# Fitting a Minibinder to a Mixed Apolar and Charged Surface

A surface on which apolar side chains lie among charged ones poses a double chemical problem. A binder must cover the apolar groups while leaving each nearby charge and backbone polar group with either a partner or access to water. The target here, a C2H2-type domain-containing protein from Thermoprotei, presents such a site to a helical minibinder of 64 residues. All structures and binding effects described are predictions, and none has been measured.

Target sequence: MPSASALASKLVPYVARIAAGIRVDRKKIEEIAGPSMARIALEVIDRVVPWIVTTRNGLLRCGLCGKGPFTKRGLYLHLIRVHQADIRYMIEDELERLIKVMHTYGAWKI

Starting binder sequence: MTPEEFEMMRRIAEDEEAMREFLRDPEAFVRELRRRGLLPPMEDKTAIRLFRWLFRRRAEEAAQ

Computed backbone of the complex, before any changes:
């Protein structure tokens, strides 16, 4: 199983694309996370995305610093260039938390 | 931001008094952390947003 850090790094571009409203291939995300982590990875993405984008009057703004308005591609590039580390740690932190919940509530049977 | 800097922010967010101070005046909270050298290089707006996310998660965990 890849570490939460390694997985978080791989998920950053997908989180940024989804936040910007750019189409992503869900199967690719599932492939990156692997079968045991696919559901958790998708849940983490759903939890993080609302925090990194806001929409004002139909226009996209960065949720982390308030800069905007952006096009879809503009927001994506801004998130990657300015906030990659911030987003990575938000993803990693949430992954670690949800993995603990999965372990505690018996998603893993030993 | 480094892993150590984020961990420091996470540990600050675990403190109940910090949460009260943040909710009372988020801008003052972040300025005080910066004055003490406890805030990574980032804009005040970003720091406020990250702490709001961290404190929200703690509140959700407590409500379980």
């Amino acid at each position: 199983m890849p570490s939460a850090s390694a997985l978080a790094s791989k998920l950053v571009p997908y989180v940024a694309r989804i936040a910007a409203g750019i189409r992503v291939d869900r199967k690719k995300i599932e492939e990156i996370a692997g079968p045991s982590m696919a559901r958790i990875a998708l849940e983490v993405i759903d939890r993080v995305v609302p925090w990194i984008v806001t929409t004002r009057n139909g226009l996209l703004r960065c949720g982390l610093c308030g800069k905007g308005p952006f096009t879809k591609r503009g927001l994506y590039l801004h998130l990657i260039r300015v906030h990659q580390a911030d987003i990575r740690y938000m993803i990693e932190d949430e992954l670690e938390r949800l993995i603990k919940v999965m372990h505690t509530y018996g998603a893993w049977k030993i | 931001m480094t892993p150590e800097e984020f961990e420091m922010m996470r540990r600050i967010a675990e403190d109940e008094e910090a949460m009260r101070e943040f909710l009372r005046d988020p801008e003052a909270f972040v300025r005080e952390l910066r004055r003490r050298g406890l805030l990574p290089p980032m804009e005040d707006k970003t720091a406020i947003r990250l702490f709001r996310w961290l404190f929200r998660r703690r509140a959700e965990e407590a409500a379980q």

Binder helix 1 lies against target Y89 and the acidic D93 and E96. Binder helix 4 runs from the target loop around L64, past W51 and M90, to E94 and R97. Each mutant is compared with its parent, the best design at that point.

## 1. F6L

With F6L, predicted affinity is diminished versus the parent. F6, in binder helix 1, rests against target Y89 and D93, whereas leucine reaches only Y89. The smaller aliphatic side chain probably covers this face of the target helix less well than a flat ring, and F6 is kept.

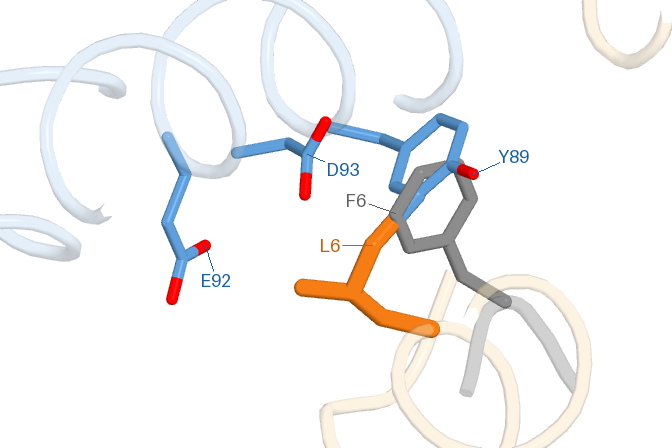
F6L beside target Y89, E92 and D93, with the old side chain in gray, the new one in orange and target residues in blue. The close-ups each come from a single predicted structure, whose polar contacts are dashed; the text counts only contacts that most of the models share.

## 2. F6M

The F6M mutant is predicted to be a far weaker binder than the parent. It cannot be placed reliably on the target, so no new contacts explain the loss. Since neither leucine nor methionine substitutes for F6, the surface at target Y89 and D93 seems to require ring shape as well as hydrophobicity.

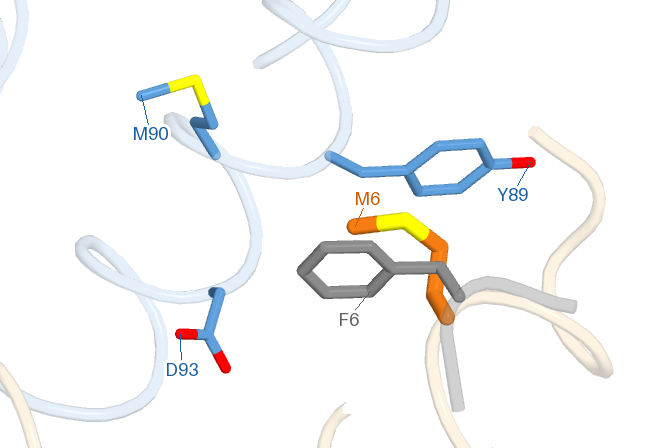
F6M laid onto the parent's pose, with target Y89, M90 and D93.

## 3. E43S and R49Q

As long as E43S and R49Q are included together, the binder is expected to outbind the parent. In a binder loop, E43 gives up a salt bridge to target K67, and serine only grazes target C65. In helix 4, glutamine preserves what R49 does, hydrogen bonding to the target backbone at W51 and G63 and lying against W51 and L64.

A neutral amide may serve these backbone groups without the cost of partly burying a charge, although neither mutation is tested alone. Both are carried forward.

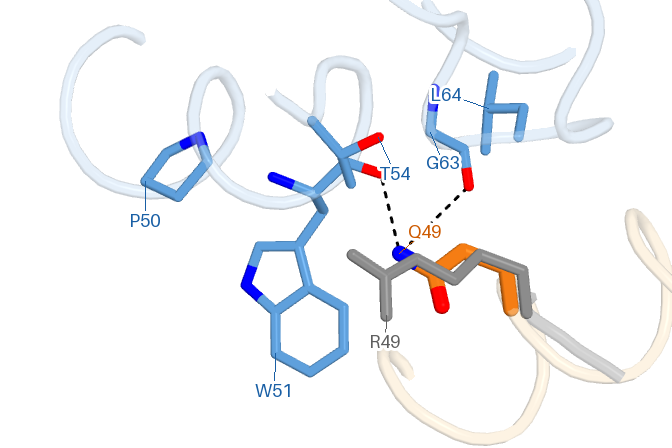
R49Q with target P50, W51, T54, G63 and L64.

## 4. K45G and L50H

Carrying K45G and L50H, the binder is severely impaired in predicted binding relative to the parent. In the parent's helix 4, K45 touches target C65 and L50 meets target M90, but the mutant yields no dependable bound structure. Glycine may destabilize the helix, and histidine may be too polar for the methionine contact. Their effects cannot be separated, and both are discarded.

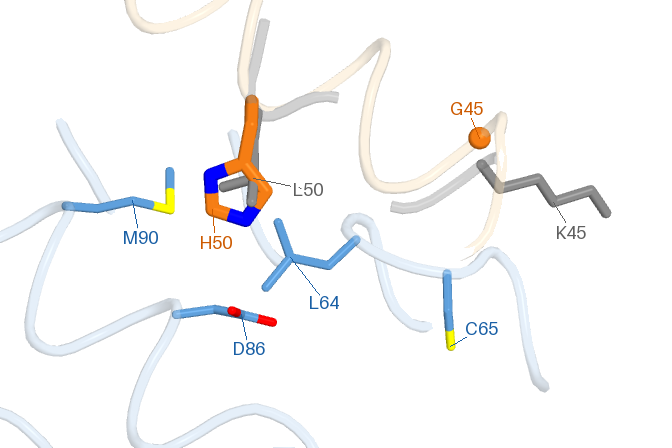
L50H and K45G with target L64, C65, D86 and M90.

## 5. P3R

P3R gives a gain in predicted affinity. Proline, near the start of binder helix 1, simply leans on target Y89. Arginine keeps that contact and adds a backbone hydrogen bond to Y89, a hydrogen bond to target S5 and a salt bridge with target E92. Its long, positively tipped side chain appears well matched to an aromatic residue bordered by acid, and this mutant becomes the parent.

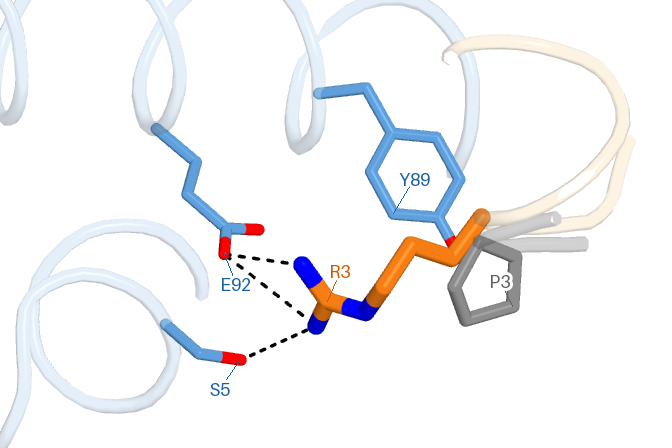
P3R with target S5, Y89 and E92.

## 6. R56K

The modeled complex suggests that R56K leaves binding essentially unchanged. R56, in binder helix 4, lies against target W51 and pairs with target E94, while lysine keeps only the W51 contact. Binder R57 gains contact with E94, and binder E61 forms a salt bridge with target R97, possibly offsetting the lost ion pair. The parent stands.

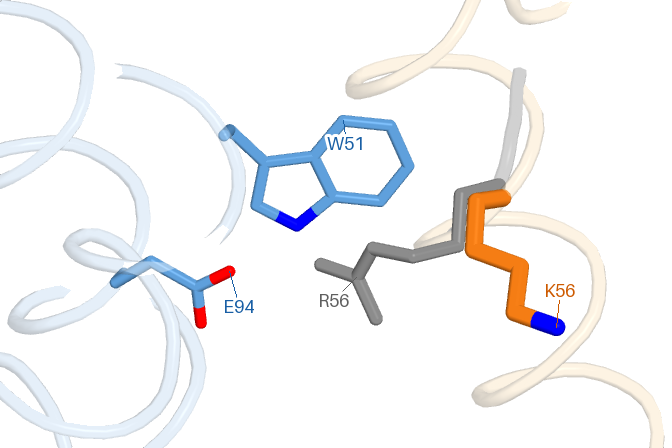
R56K with target W51 and E94.

## 7. R3H

With R3H, computed affinity falls below the parent's. Histidine retains the packing and backbone hydrogen bond with target Y89 but loses target S5 and E92. Being shorter and mostly neutral, it probably lacks the reach and charge that make arginine useful here. R3 is retained.

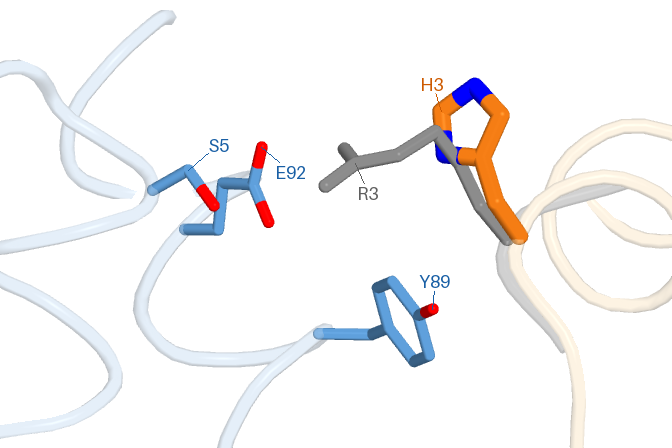
R3H with target S5, Y89 and E92.

## 8. R56L

The R56L mutant is little different from the parent in predicted binding. Leucine still contacts target W51 but cannot form the salt bridge to target E94. Binder R57 gains contacts with target D93 and E94, while binder Q49 loses its packing against target G63. Positive charge thus appears dispensable at position 56, though leucine brings no advantage and is not adopted.

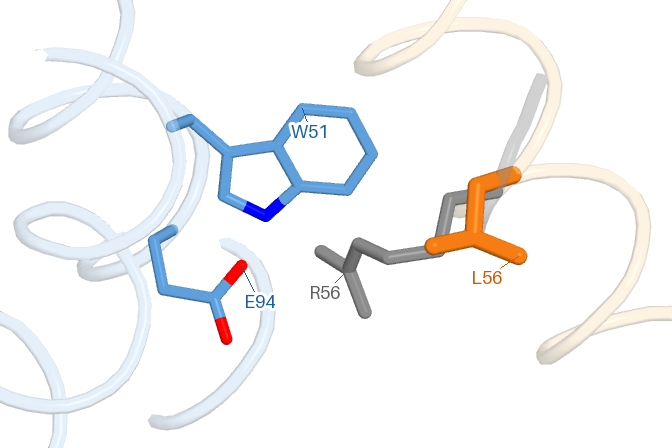
R56L with target W51 and E94.

## 9. K45I

With K45I included, the binder is expected to track the parent closely. Lysine and isoleucine both rest against C65 in the target loop, which suggests that this helix 4 contact uses the hydrocarbon part of the side chain and needs no charge. K45 stays.

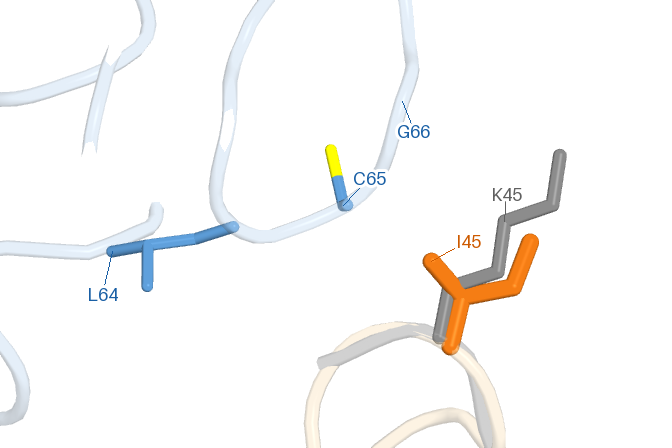
K45I with target L64, C65 and G66.

## 10. M1F and Q49N

Carrying M1F and Q49N, the binder is greatly impaired in modeled binding. At the binder's N terminus, phenylalanine extends methionine's contact with target D86 to A85 and Y89. At position 49, asparagine hydrogen bonds to the target backbone at G63 and L64 instead of W51 and G63, and binder T46 loses a hydrogen bond to the L64 backbone.

The shorter amide may be unable to span the gap between W51 and the loop, but M1F could also contribute to the loss. Neither mutation is kept.

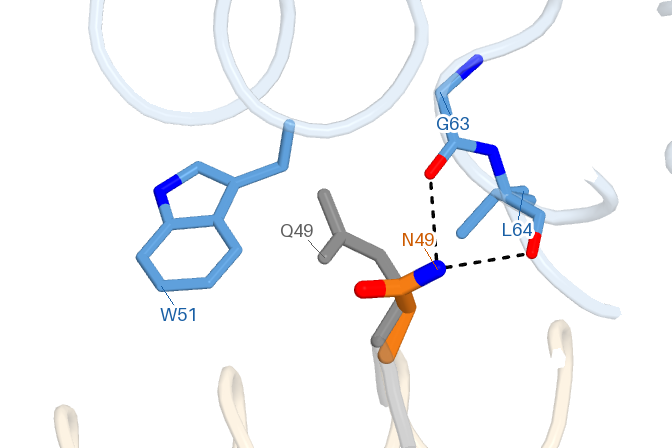
Q49N with target W51, G63 and L64.

## 11. Q49F

Q49F gives a large loss in predicted affinity. Phenylalanine touches target W51, G63, L64 and M90, but cannot make glutamine's hydrogen bonds to the W51 and G63 backbone. Broader packing apparently does not compensate for covering these polar groups without a partner, and Q49 remains.

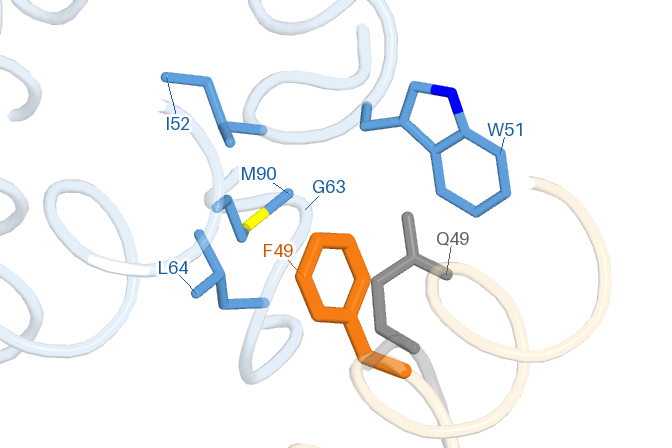
Q49F with target W51, I52, G63, L64 and M90.

## 12. R56Y

The modeled complex suggests that R56Y tightens binding. Tyrosine keeps the contact with target W51 and gives up the salt bridge to target E94. Binder W53 now hydrogen bonds to E94, binder R57 settles against the same residue, and binder R10 gains packing against target D93.

Lysine and leucine also touch W51 without any predicted gain, so the benefit plausibly comes from pairing two aromatic side chains, from the neighboring adjustments, or from both. R56Y is carried forward.

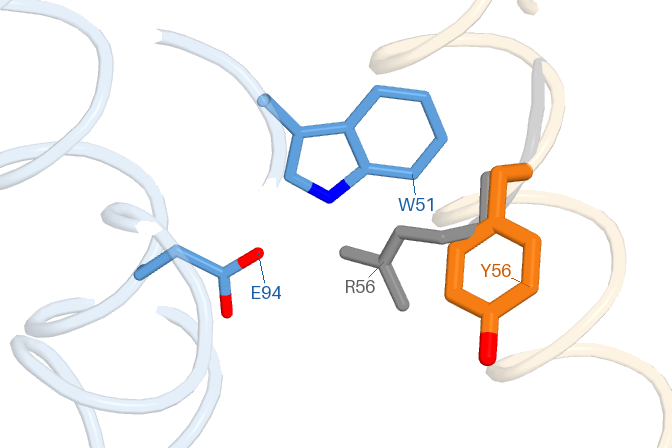
R56Y with target W51 and E94.

## 13. A59L

With A59L, predicted affinity is retained at about the parent's level. Neither side chain at this helix 4 position makes a lasting contact with the target, so the added hydrocarbon seems to have nothing to cover. Alanine is kept.

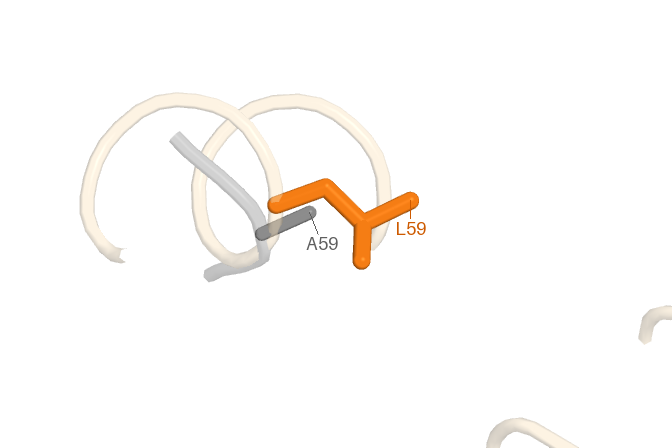
A59L, with no target residue close enough to be drawn.

## 14. L50D

The L50D mutant is computed to be a far weaker binder than the parent. Leucine lies against target M90, whereas the aspartate mutant has no trustworthy placement. Stripping water from a carboxylate beside methionine is likely to be costly. This reading also fits the earlier mutant containing L50H, and here the change at position 50 is isolated. L50 stays.

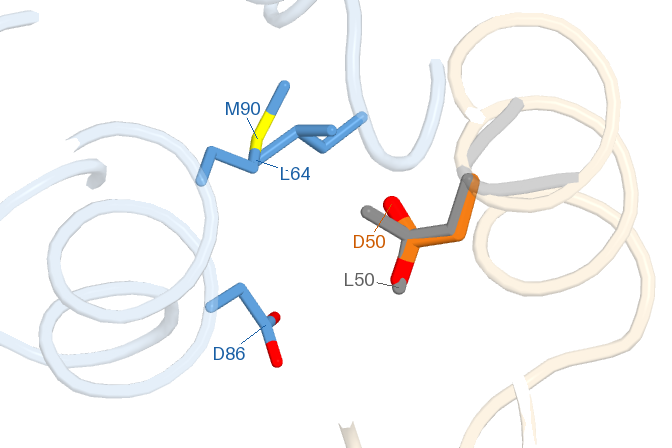
L50D laid onto the parent's pose, with target L64, D86 and M90.

## 15. W53Y

With W53Y included, the binder is predicted to outbind the parent. In helix 4, tyrosine preserves tryptophan's contacts with target W51, M90 and E94 and its hydrogen bond to E94, and adds a hydrogen bond to target D93. A phenol seems to suit this boundary, with its ring on the apolar patch and its hydroxyl among the acids.

Other contacts shift as well. Binder R10 trades packing against D93 for a salt bridge with target E96, and binder R3 loses its hydrogen bond to target S5. Binder R57 gives up its D93 salt bridge and hydrogen bonds to the backbone of target R47, close to that residue's like charge. This mutant becomes the parent.

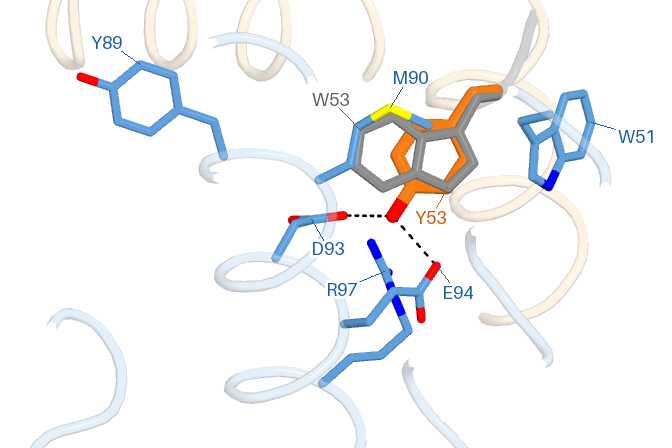
W53Y with target W51, Y89, M90, D93, E94 and R97.

## 16. A62L

Carrying A62L, the binder is essentially unchanged in predicted binding. Near the end of helix 4, neither alanine nor leucine engages the target consistently. Binder F6 gains contact with target M90, and binder R57 is no longer close to the like charge of target R97, but these shifts bring no clear benefit. The mutation is not adopted.

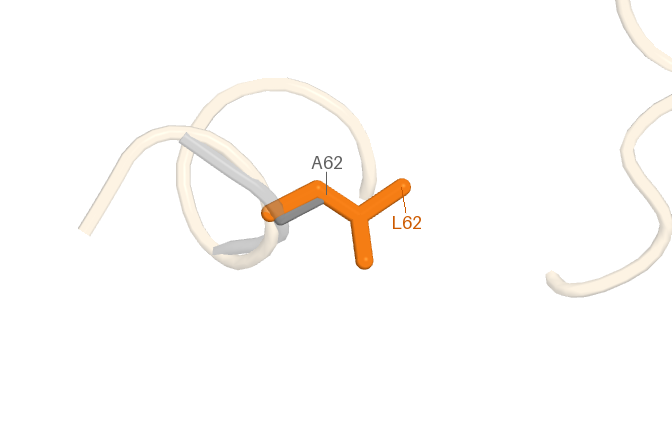
A62L, with no target residue near enough to be shown.

## What the target wants from a binder

The best design carries P3R, E43S, R49Q, W53Y and R56Y. Its interface is modeled with confidence, and it is predicted to bind far better than the starting design.

Final binder sequence: MTREEFEMMRRIAEDEEAMREFLRDPEAFVRELRRRGLLPPMSDKTAIQLFRYLFYRRAEEAAQ

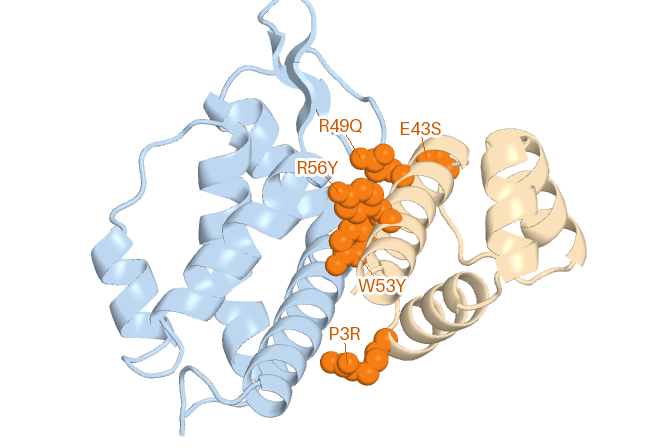
The whole final complex, with the target in pale blue, the binder in pale orange and side chains that differ from the start as orange spheres.

On binder helix 1, the predictions favor phenylalanine at position 6, against target Y89 and D93, and arginine at position 3, long enough to reach target E92. Binder R10 pairs with target D93 and E96, although alternatives there are untested.

On binder helix 4, they favor glutamine at position 49, which joins T46 in hydrogen bonding to the target backbone, and an apolar leucine at position 50 against target M90. Tyrosine is preferred at both 53 and 56, where the rings meet target W51 and Y53 also bonds to target D93 and E94.

The changes to avoid are aliphatic replacements for F6, histidine in place of R3, a side chain at 49 that cannot hydrogen bond to the target W51 backbone, and an acidic or probably any strongly polar residue at 50. Extra hydrophobicity at binder positions 45, 59 and 62 brings no predicted gain. Overall, the predictions favor side chains that cover the target's apolar patches while satisfying the polar groups beside them.